Reshaping a minibinder against an Hpt domain

The starting design is a 69-residue minibinder whose two helices, joined by a loop, lie against a mostly helical surface of an Hpt domain-containing protein from Chitinophagaceae. All structures and effects on binding described here are computed predictions, not laboratory measurements.

Target sequence: MKNLNTHTPPFIVAPARELYDLSMLEEMDDAEYLHEMLAILLREAPKDLKEMKEALLVGNIDLVCQKAHKLKSSAGIIQAEKLVTIVDDIEVMGKNGATFNQLLCFIDNAALEYSCIEKALKIHLPELK

Starting design: SNPNPYIALLRQLRRVILRIIVIIFILIMLEDDDEETEEEREERRELMDELEDKLEEMREIIGELEELQ

A model of the two together, with the target as the first chain:
């Protein structure tokens, strides 16, 4: 029952659980190890996103799909379902001959969704920097 | 609580499997480029050693579960 402003959506940051879900990984009962895994993810995912976009810009669609597949694994482990869907769509679109503009749009959306995930993780788990 | 030995072993097995899954995903995340520093190579080697240790632990827990059958 939310009334959205037609000019600007409400400034609402999605709750952390809608962006990712760590509850299953927390069953390891090793918070320090979980934080190390998350630190690696925060270091490597931006590189993969950058490489995926660079691959598109030079027309290397196979590499776009490879990076999308890798990102799908990274997003999957933290149950970032929206990011999983976006990068899965990139992989499928790349295999089915989508246009440059279609792929670029989805790659930019993946980067934006990742940015939201990164911000939420750093707020919730400040030891991640 | 007083979990019986079978349930305790299943919980332990679940934690070990989760650790194995996380190690595998770290290795995938680090699967990066052709040029790897010596430090990065050692990090990968240490993760592979840890993975082998956890796989052995998993096999031991499964053996203990079989003995309780």
């Amino acid at each position: 029952m939310k009334n959205l402003n037609t000019h600007t959506p409400p400034f609402i940051v999605a709750p952390a659980r809608e962006l990712y879900d760590l509850s299953m990984l927390e069953e390891m009962d090793d918070a320090e190890y979980l934080h190390e895994m998350l630190a690696i993810l925060l270091r490597e995912a931006p590189k993969d996103l950058k490489e995926m976009k660079e691959a598109l810009l030079v027309g290397n669609i196979d590499l776009v799909c490879q990076k999308a597949h890798k990102l799908k694994s990274s997003a999957g482990i933290i149950q970032a379902e929206k990011l999983v869907t976006i990068v899965d769509d990139i992989e499928v679109m790349g295999k089915n001959g989508a246009t440059f503009n279609q792929l670029l749009c989805f790659i930019d959306n993946a980067a934006l969704e990742y940015s939201c995930i990164e911000k939420a993780l750093k707020i919730h788990l400040p030891e991640l920097k | 609580s007083n979990p019986n030995p079978y349930i305790a072993l299943l919980r332990q097995l679940r934690r070990v499997i989760l650790r194995i899954i996380v190690i595998i995903f770290i290795l995938i995340m680090l699967e990066d480029d052709d040029e790897e520093t010596e430090e990065e190579r050692e990090e990968r080697r240490e993760l592979m050693d840890e993975l082998e240790d956890k796989l052995e632990e998993m096999r031991e827990i499964i053996g203990e579960l079989e003995e309780l059958q």

The binder's first helix lays L18, V22, F25, I26 and M29 along a hydrophobic strip that includes target M24, M28, Y33, M37, I40, L41 and I77. Binder R14 and R19 form salt bridges with target E27 and D30, while E50, on the second helix, hydrogen-bonds to target Y33. From here on, residues belong to the binder unless marked as the target's. Each step is compared with the reference, the best design so far.

What does V22I+I23T+L30V do along the first helix? Predicted binding is about unchanged, and the start remains the reference. I22 trades target Y33 and M37 for target L25, the hydroxyl of T23 hydrogen-bonds to target Y33, and the shorter V30 only grazes target I40. Gains and losses may cancel.

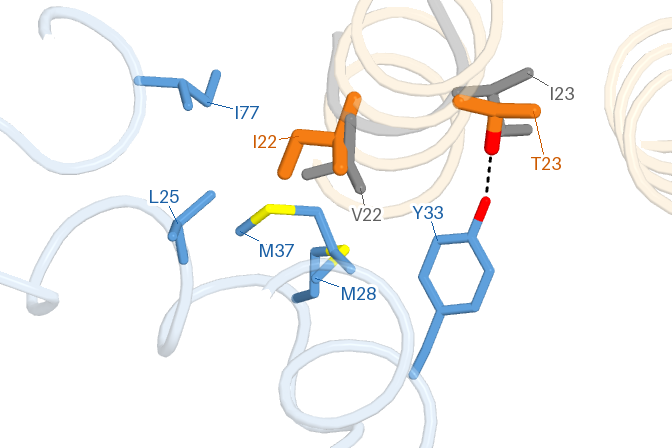
V22I and I23T near target L25, M28, Y33 and M37, with old side chains gray, new ones orange and target residues blue. Only one of the repeated predictions is pictured each time, with dashes for its possible hydrogen bonds; a bond that most other predictions lack is treated as absent in the text.

How does R19H+I28E+E50M fare across the two helices? It scores below the reference. H19 stays against target M28 and Y33 but loses the salt bridge to target D30, and M50 gives up the hydrogen bond to target Y33. A new hydrogen bond from E28 to target S73 apparently does not compensate.

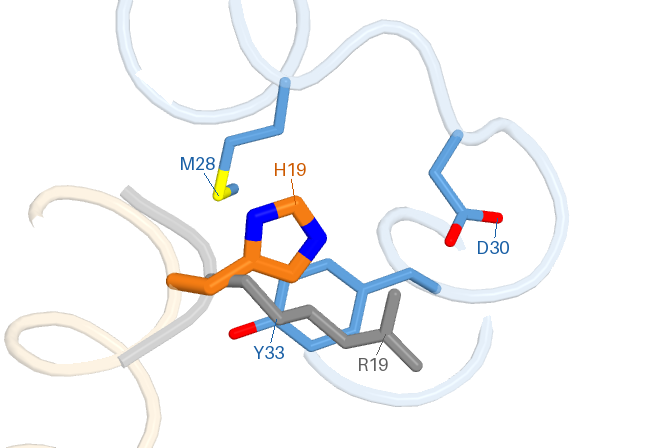
R19H beside target M28, D30 and Y33.

What about R15Q+R19K+E40D? This design is more likely to bind, by the model, and becomes the reference. K19 keeps the salt bridge to target D30 and now also rests against that residue. Q15 meets target M28 as arginine did, while D40, on the second helix, has no lasting contact. Lysine may fit this acidic edge more snugly, though its effect is not isolated.

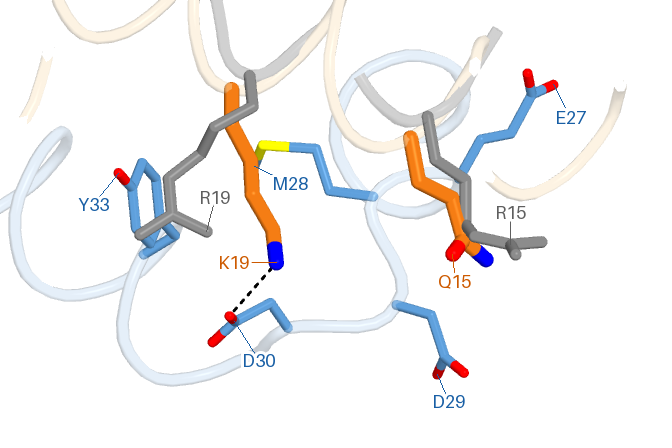
R19K and R15Q among target E27, M28, D29, D30 and Y33.

What follows from M29H+L30R+E50Q? Predicted binding is far weaker. At the end of the first helix, M29 reached target M37, I40, L41 and S74, whereas histidine lies only against target K70. R30 loses leucine's close fit with target I40 and E44, although Q50 still hydrogen-bonds to target Y33. Putting polar side chains on a hydrophobic patch is the likely cost.

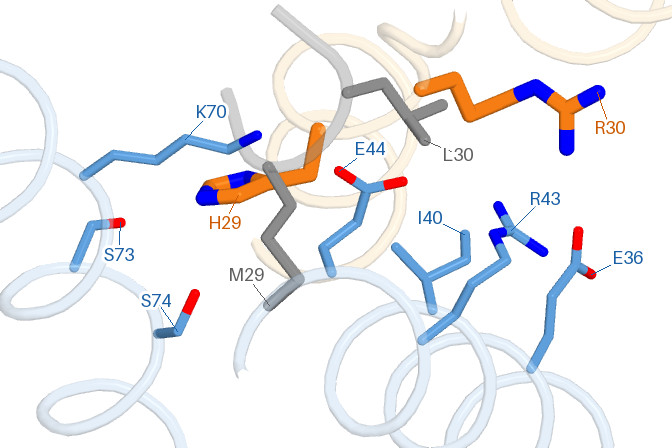
M29H and L30R near target I40, E44, K70 and S74.

Where does Q15M+D32E+K54I land? It scores below the reference. M15 and I54 keep their partners, target M28 and Y33. In the loop, however, E32 loses aspartate's salt bridge to target K67 and sits near both target E44 and E51, suggesting that the longer acid meets more repulsion.

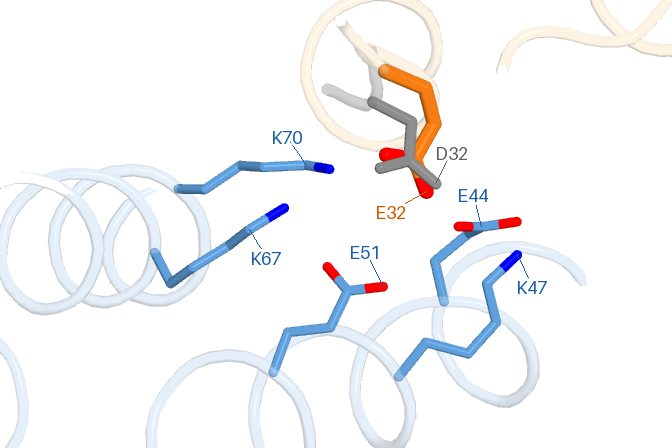
D32E with target E44, E51 and K67.

How does L18I+K19R+I28M compare? The model makes it less likely to bind. The pose shifts: I18 leaves target M24 and E27 for target Y33, R19 pairs with target E36 instead of target D30, and R14 loses its salt bridge. M28 on the binder remains peripheral. The disturbed seating of the first helix may matter more than any single swap.

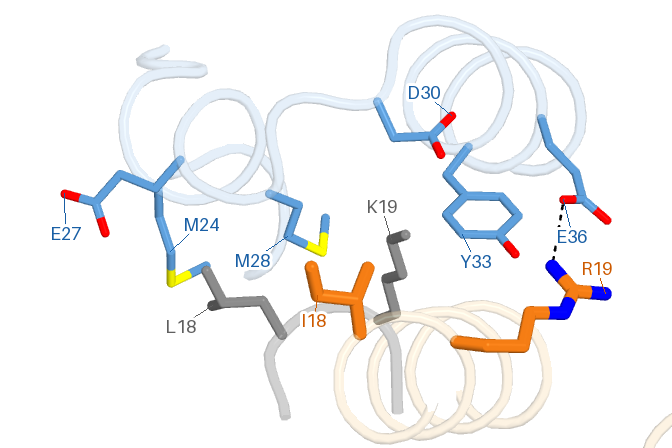
K19R and L18I near target M24, M28, D30, Y33 and E36.

What comes of I26L+E43S+R45V? It scores far below the reference. L26 touches target M37 and I40 just as isoleucine did, though M29 loses target I40. On the second helix, S43 replaces a salt bridge to target R43 with a hydrogen bond, while E39 and D40 take up the charge pairing. Position 45 has no stable contact either way. These modest changes do not explain so large a drop.

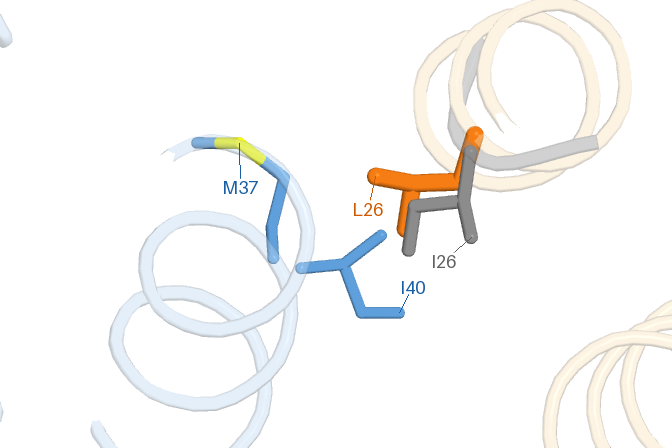
I26L beside target M37 and I40.

Suppose the swaps are K19F+E31Y+D33V: what then? Predicted binding weakens. F19 keeps lysine's neighbours but has no charge to offer target D30. In the loop, Y31 loses the backbone hydrogen bond to target K70, and V33 loses aspartate's faint contacts. Hydrophobic side chains seem poorly matched to these polar margins.

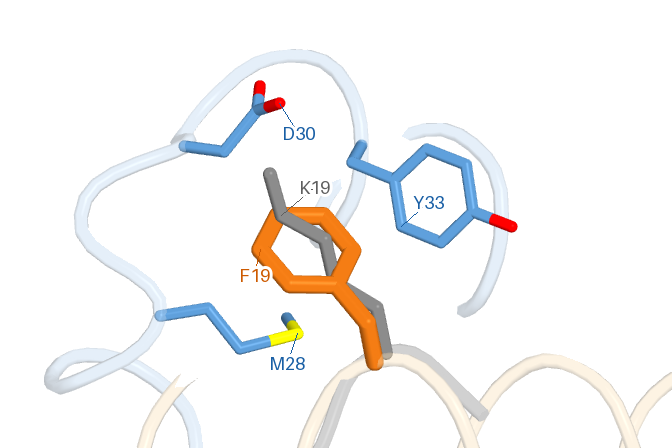
K19F with target M28, D30 and Y33.

What happens early in the first helix with R14L+Q15K+L18T? The design is far less likely to bind, by the model. L14 loses the salt bridge to target E27, and the small, polar T18 retains only target M28, letting go of target M24 and E27. K15 gains a salt bridge to target D29, which seemingly cannot repay those losses.

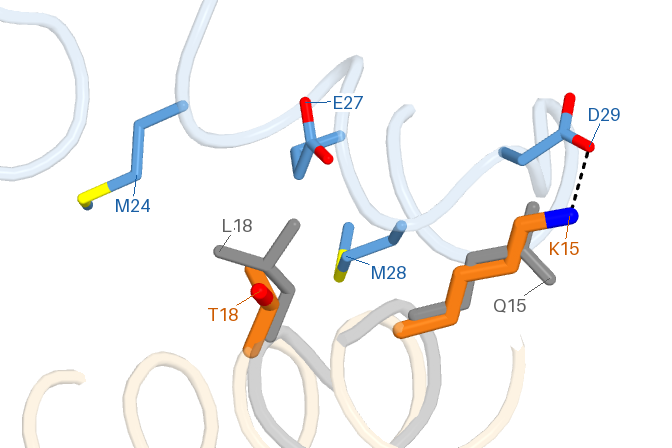
L18T and Q15K near target M24, E27, M28 and D29.

And how does L18I+F25V+E36K turn out? It scores above the reference and takes its place. I18 now nestles among target M24, L25 and M28, an entirely hydrophobic set. V25 keeps phenylalanine's contacts with target S73 and I77 using less bulk, and K36, in the loop, finds no regular partner. Q15 also gains a hydrogen bond to the backbone of target E27. Since L18I appeared earlier in a losing combination, its value probably depends on its company.

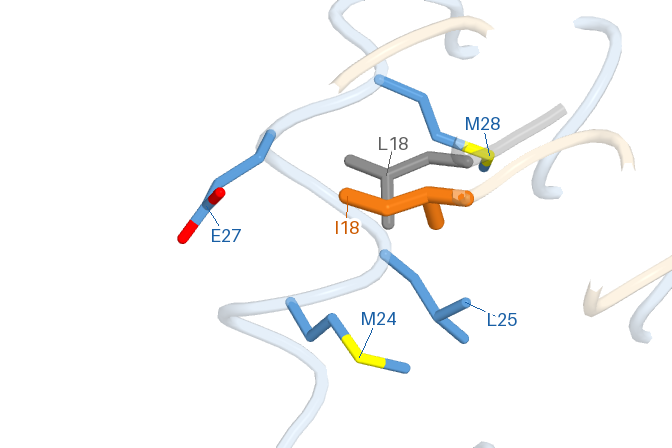
L18I among target M24, L25, E27 and M28.

What is the effect of I23A+L30F+E35N? It scores about level, so the reference stays. Alanine at 23 nearly loses target Y33, while the larger F30 adds target I40 to its contact with target E44. Loop position 35 stays unengaged. Surface lost at one spot is plausibly recovered at another.

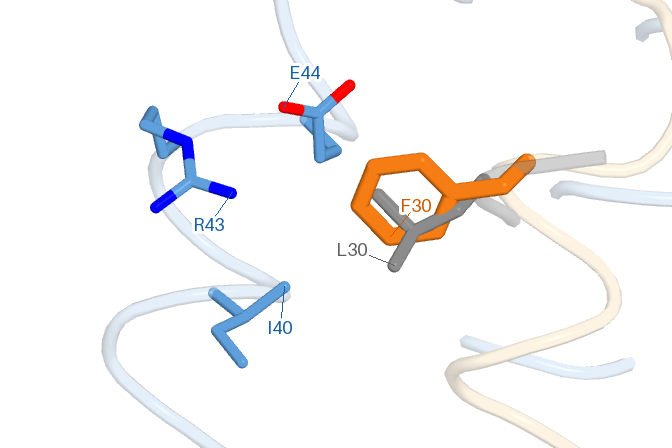
L30F beside target I40, R43 and E44.

How about R14S+E43A+L47K? Predicted binding holds roughly steady, and the swaps are not kept. Salt bridges to target E27 and R43 disappear, while K47, on the second helix, exchanges contact with target M37 for a bridge to target E36. Neither lost bridge looks indispensable, at least when another forms.

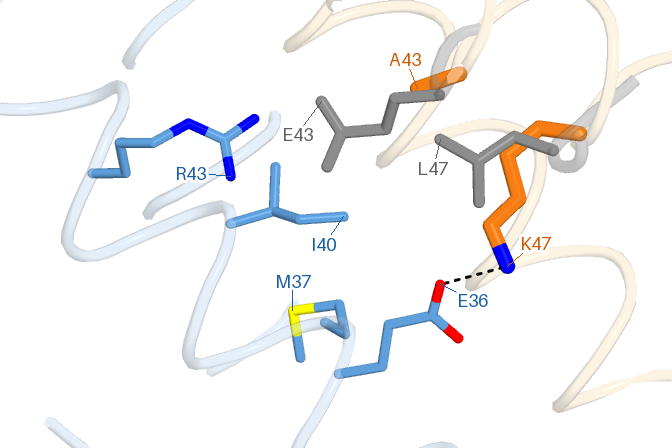
L47K and E43A near target E36, M37, I40 and R43.

What does I23Y+V25M+L30N bring? Predicted binding is much weaker, and the model cannot place the binder reliably. The old side chains met target Y33, S73, I77 and E44. Added bulk at 23 and 25 or polarity at 30 could disrupt the first helix's fit, but there are no trustworthy new contacts to check.

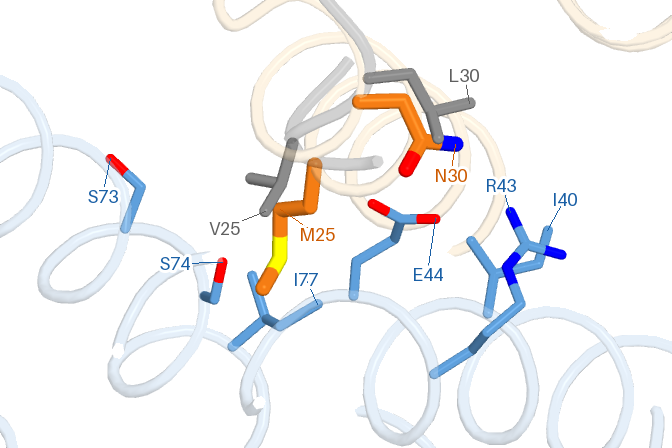
V25M and L30N laid onto the earlier design's pose, near target I40, E44, S73 and I77.

Where does K19H+V22R+I23V lead? It scores far below the reference, with no dependable placement on the target. K19 had paired with target D30, V22 had sat against target Y33 and M37, and I23 against target Y33. A long, charged arginine in valine's hydrophobic seat is a reasonable suspect, though an unproven one.

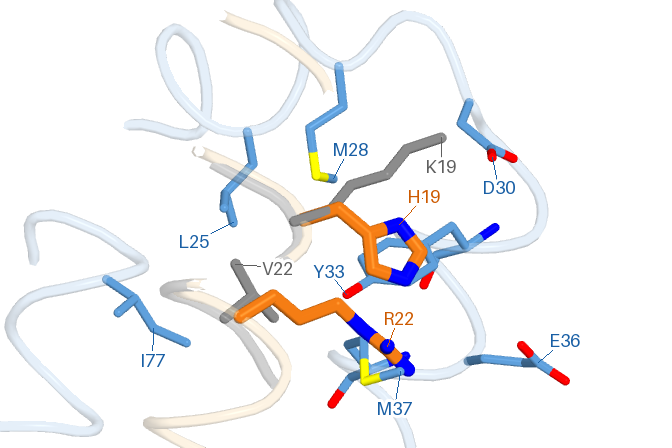
V22R and K19H laid onto the earlier design's pose, near target M28, D30, Y33 and M37.

What of D32G+E43V+E50D, in the loop and second helix? By the model, binding is less likely. G32 loses slight contacts around target K67, V43 cannot keep the salt bridge to target R43, and D50 hydrogen-bonds to target Y33 instead of lying against it. Losing a bridge without a replacement may contribute.

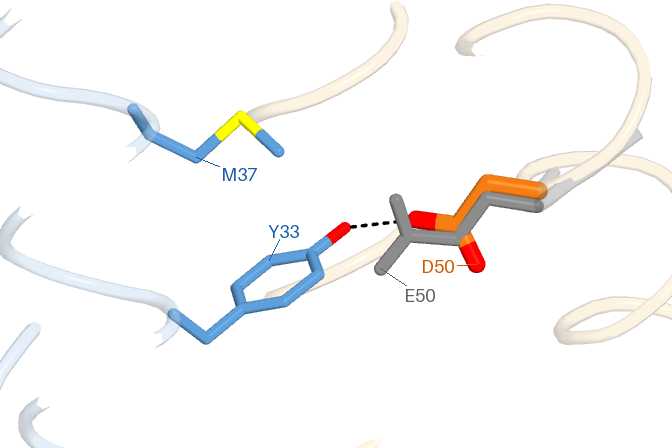
E50D beside target Y33 and M37.

How does P5R+I26M+E46R do? Predicted binding is stronger, and this becomes the reference. R46 forms a salt bridge with target E36 where glutamate had no partner. The flexible M26 keeps target M37 and I40 and trades target L41 for target E36, while M29 regains target M37 and I40. R5 stays off the interface. Both charge matching and a closer hydrophobic fit could be helping.

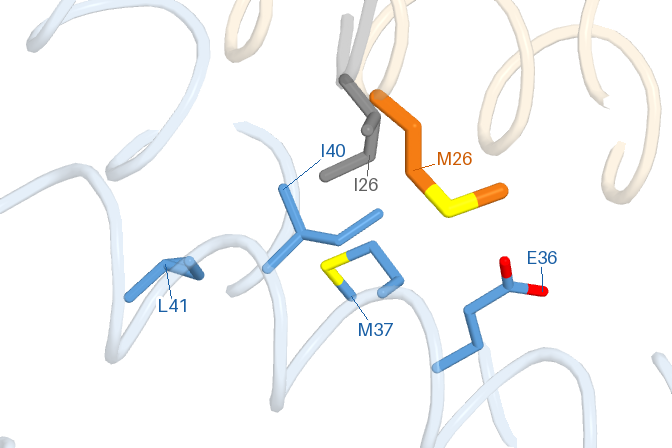
I26M among target E36, M37, I40 and L41.

What does D32G+D34S+E50D change? The design is about as likely to bind, by the model, and the reference stands. Removing the two loop acids eases likely repulsion from target E51 but sacrifices the salt bridge to target K67, perhaps an even trade. D50 keeps the hydrogen bond to target Y33.

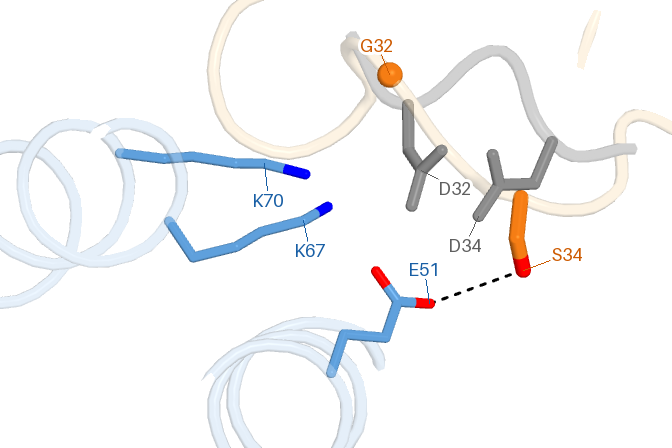
D32G and D34S near target E51, K67 and K70.

What happens on the second helix with E43Y+L47N+K54I? It scores far below the reference. Y43 exchanges the salt bridge to target R43 for a hydrogen bond to target E36, N47 loses a marginal contact, and I54 only brushes target Y33. This helix's support seems to loosen, though no single swap can be blamed.

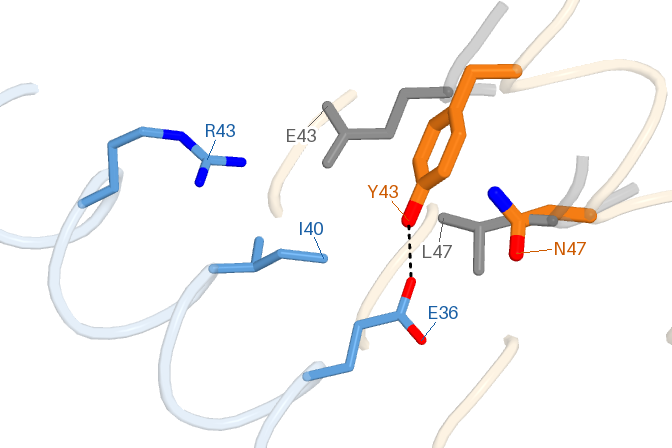
E43Y and L47N near target E36, I40 and R43.

The best design overall carries R15Q+R19K+E40D, L18I+F25V+E36K and P5R+I26M+E46R. It scores far above the start, and its interface is predicted with confidence.

Final design: SNPNRYIALLRQLRQVIIKIIVIIVMLIMLEDDDEKTEEDREERRRLMDELEDKLEEMREIIGELEELQ

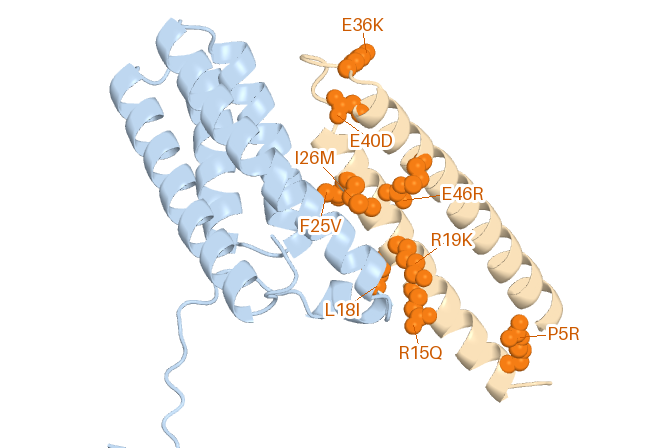
The whole final complex, with the target pale blue, the binder pale orange and side chains that differ from the start as orange spheres.

So what does this target want? The predictions favor a hydrophobic face on the first helix: I18 against target L25 and M28, a compact V22 by target M28 and M37, V25 on target I77, and flexible methionines at 26 and 29 over target M37 and I40. Around that face they favor complementary charges, with K19 at target D30, R46 at target E36 and E43 at target R43, while I23, E50 and K54 surround target Y33. Position 30 appears to accept hydrophobic side chains of several sizes.

The predictions disfavor combinations that put polar or charged residues at 18, 22, 29 or 30, replace lysine at 19 or 54, or lengthen the acid at 32 near target E44 and E51. Removing E43 is tolerated only in the design that also gains a bridge to target E36. Because the swaps always come in groups, each of these preferences remains an inference.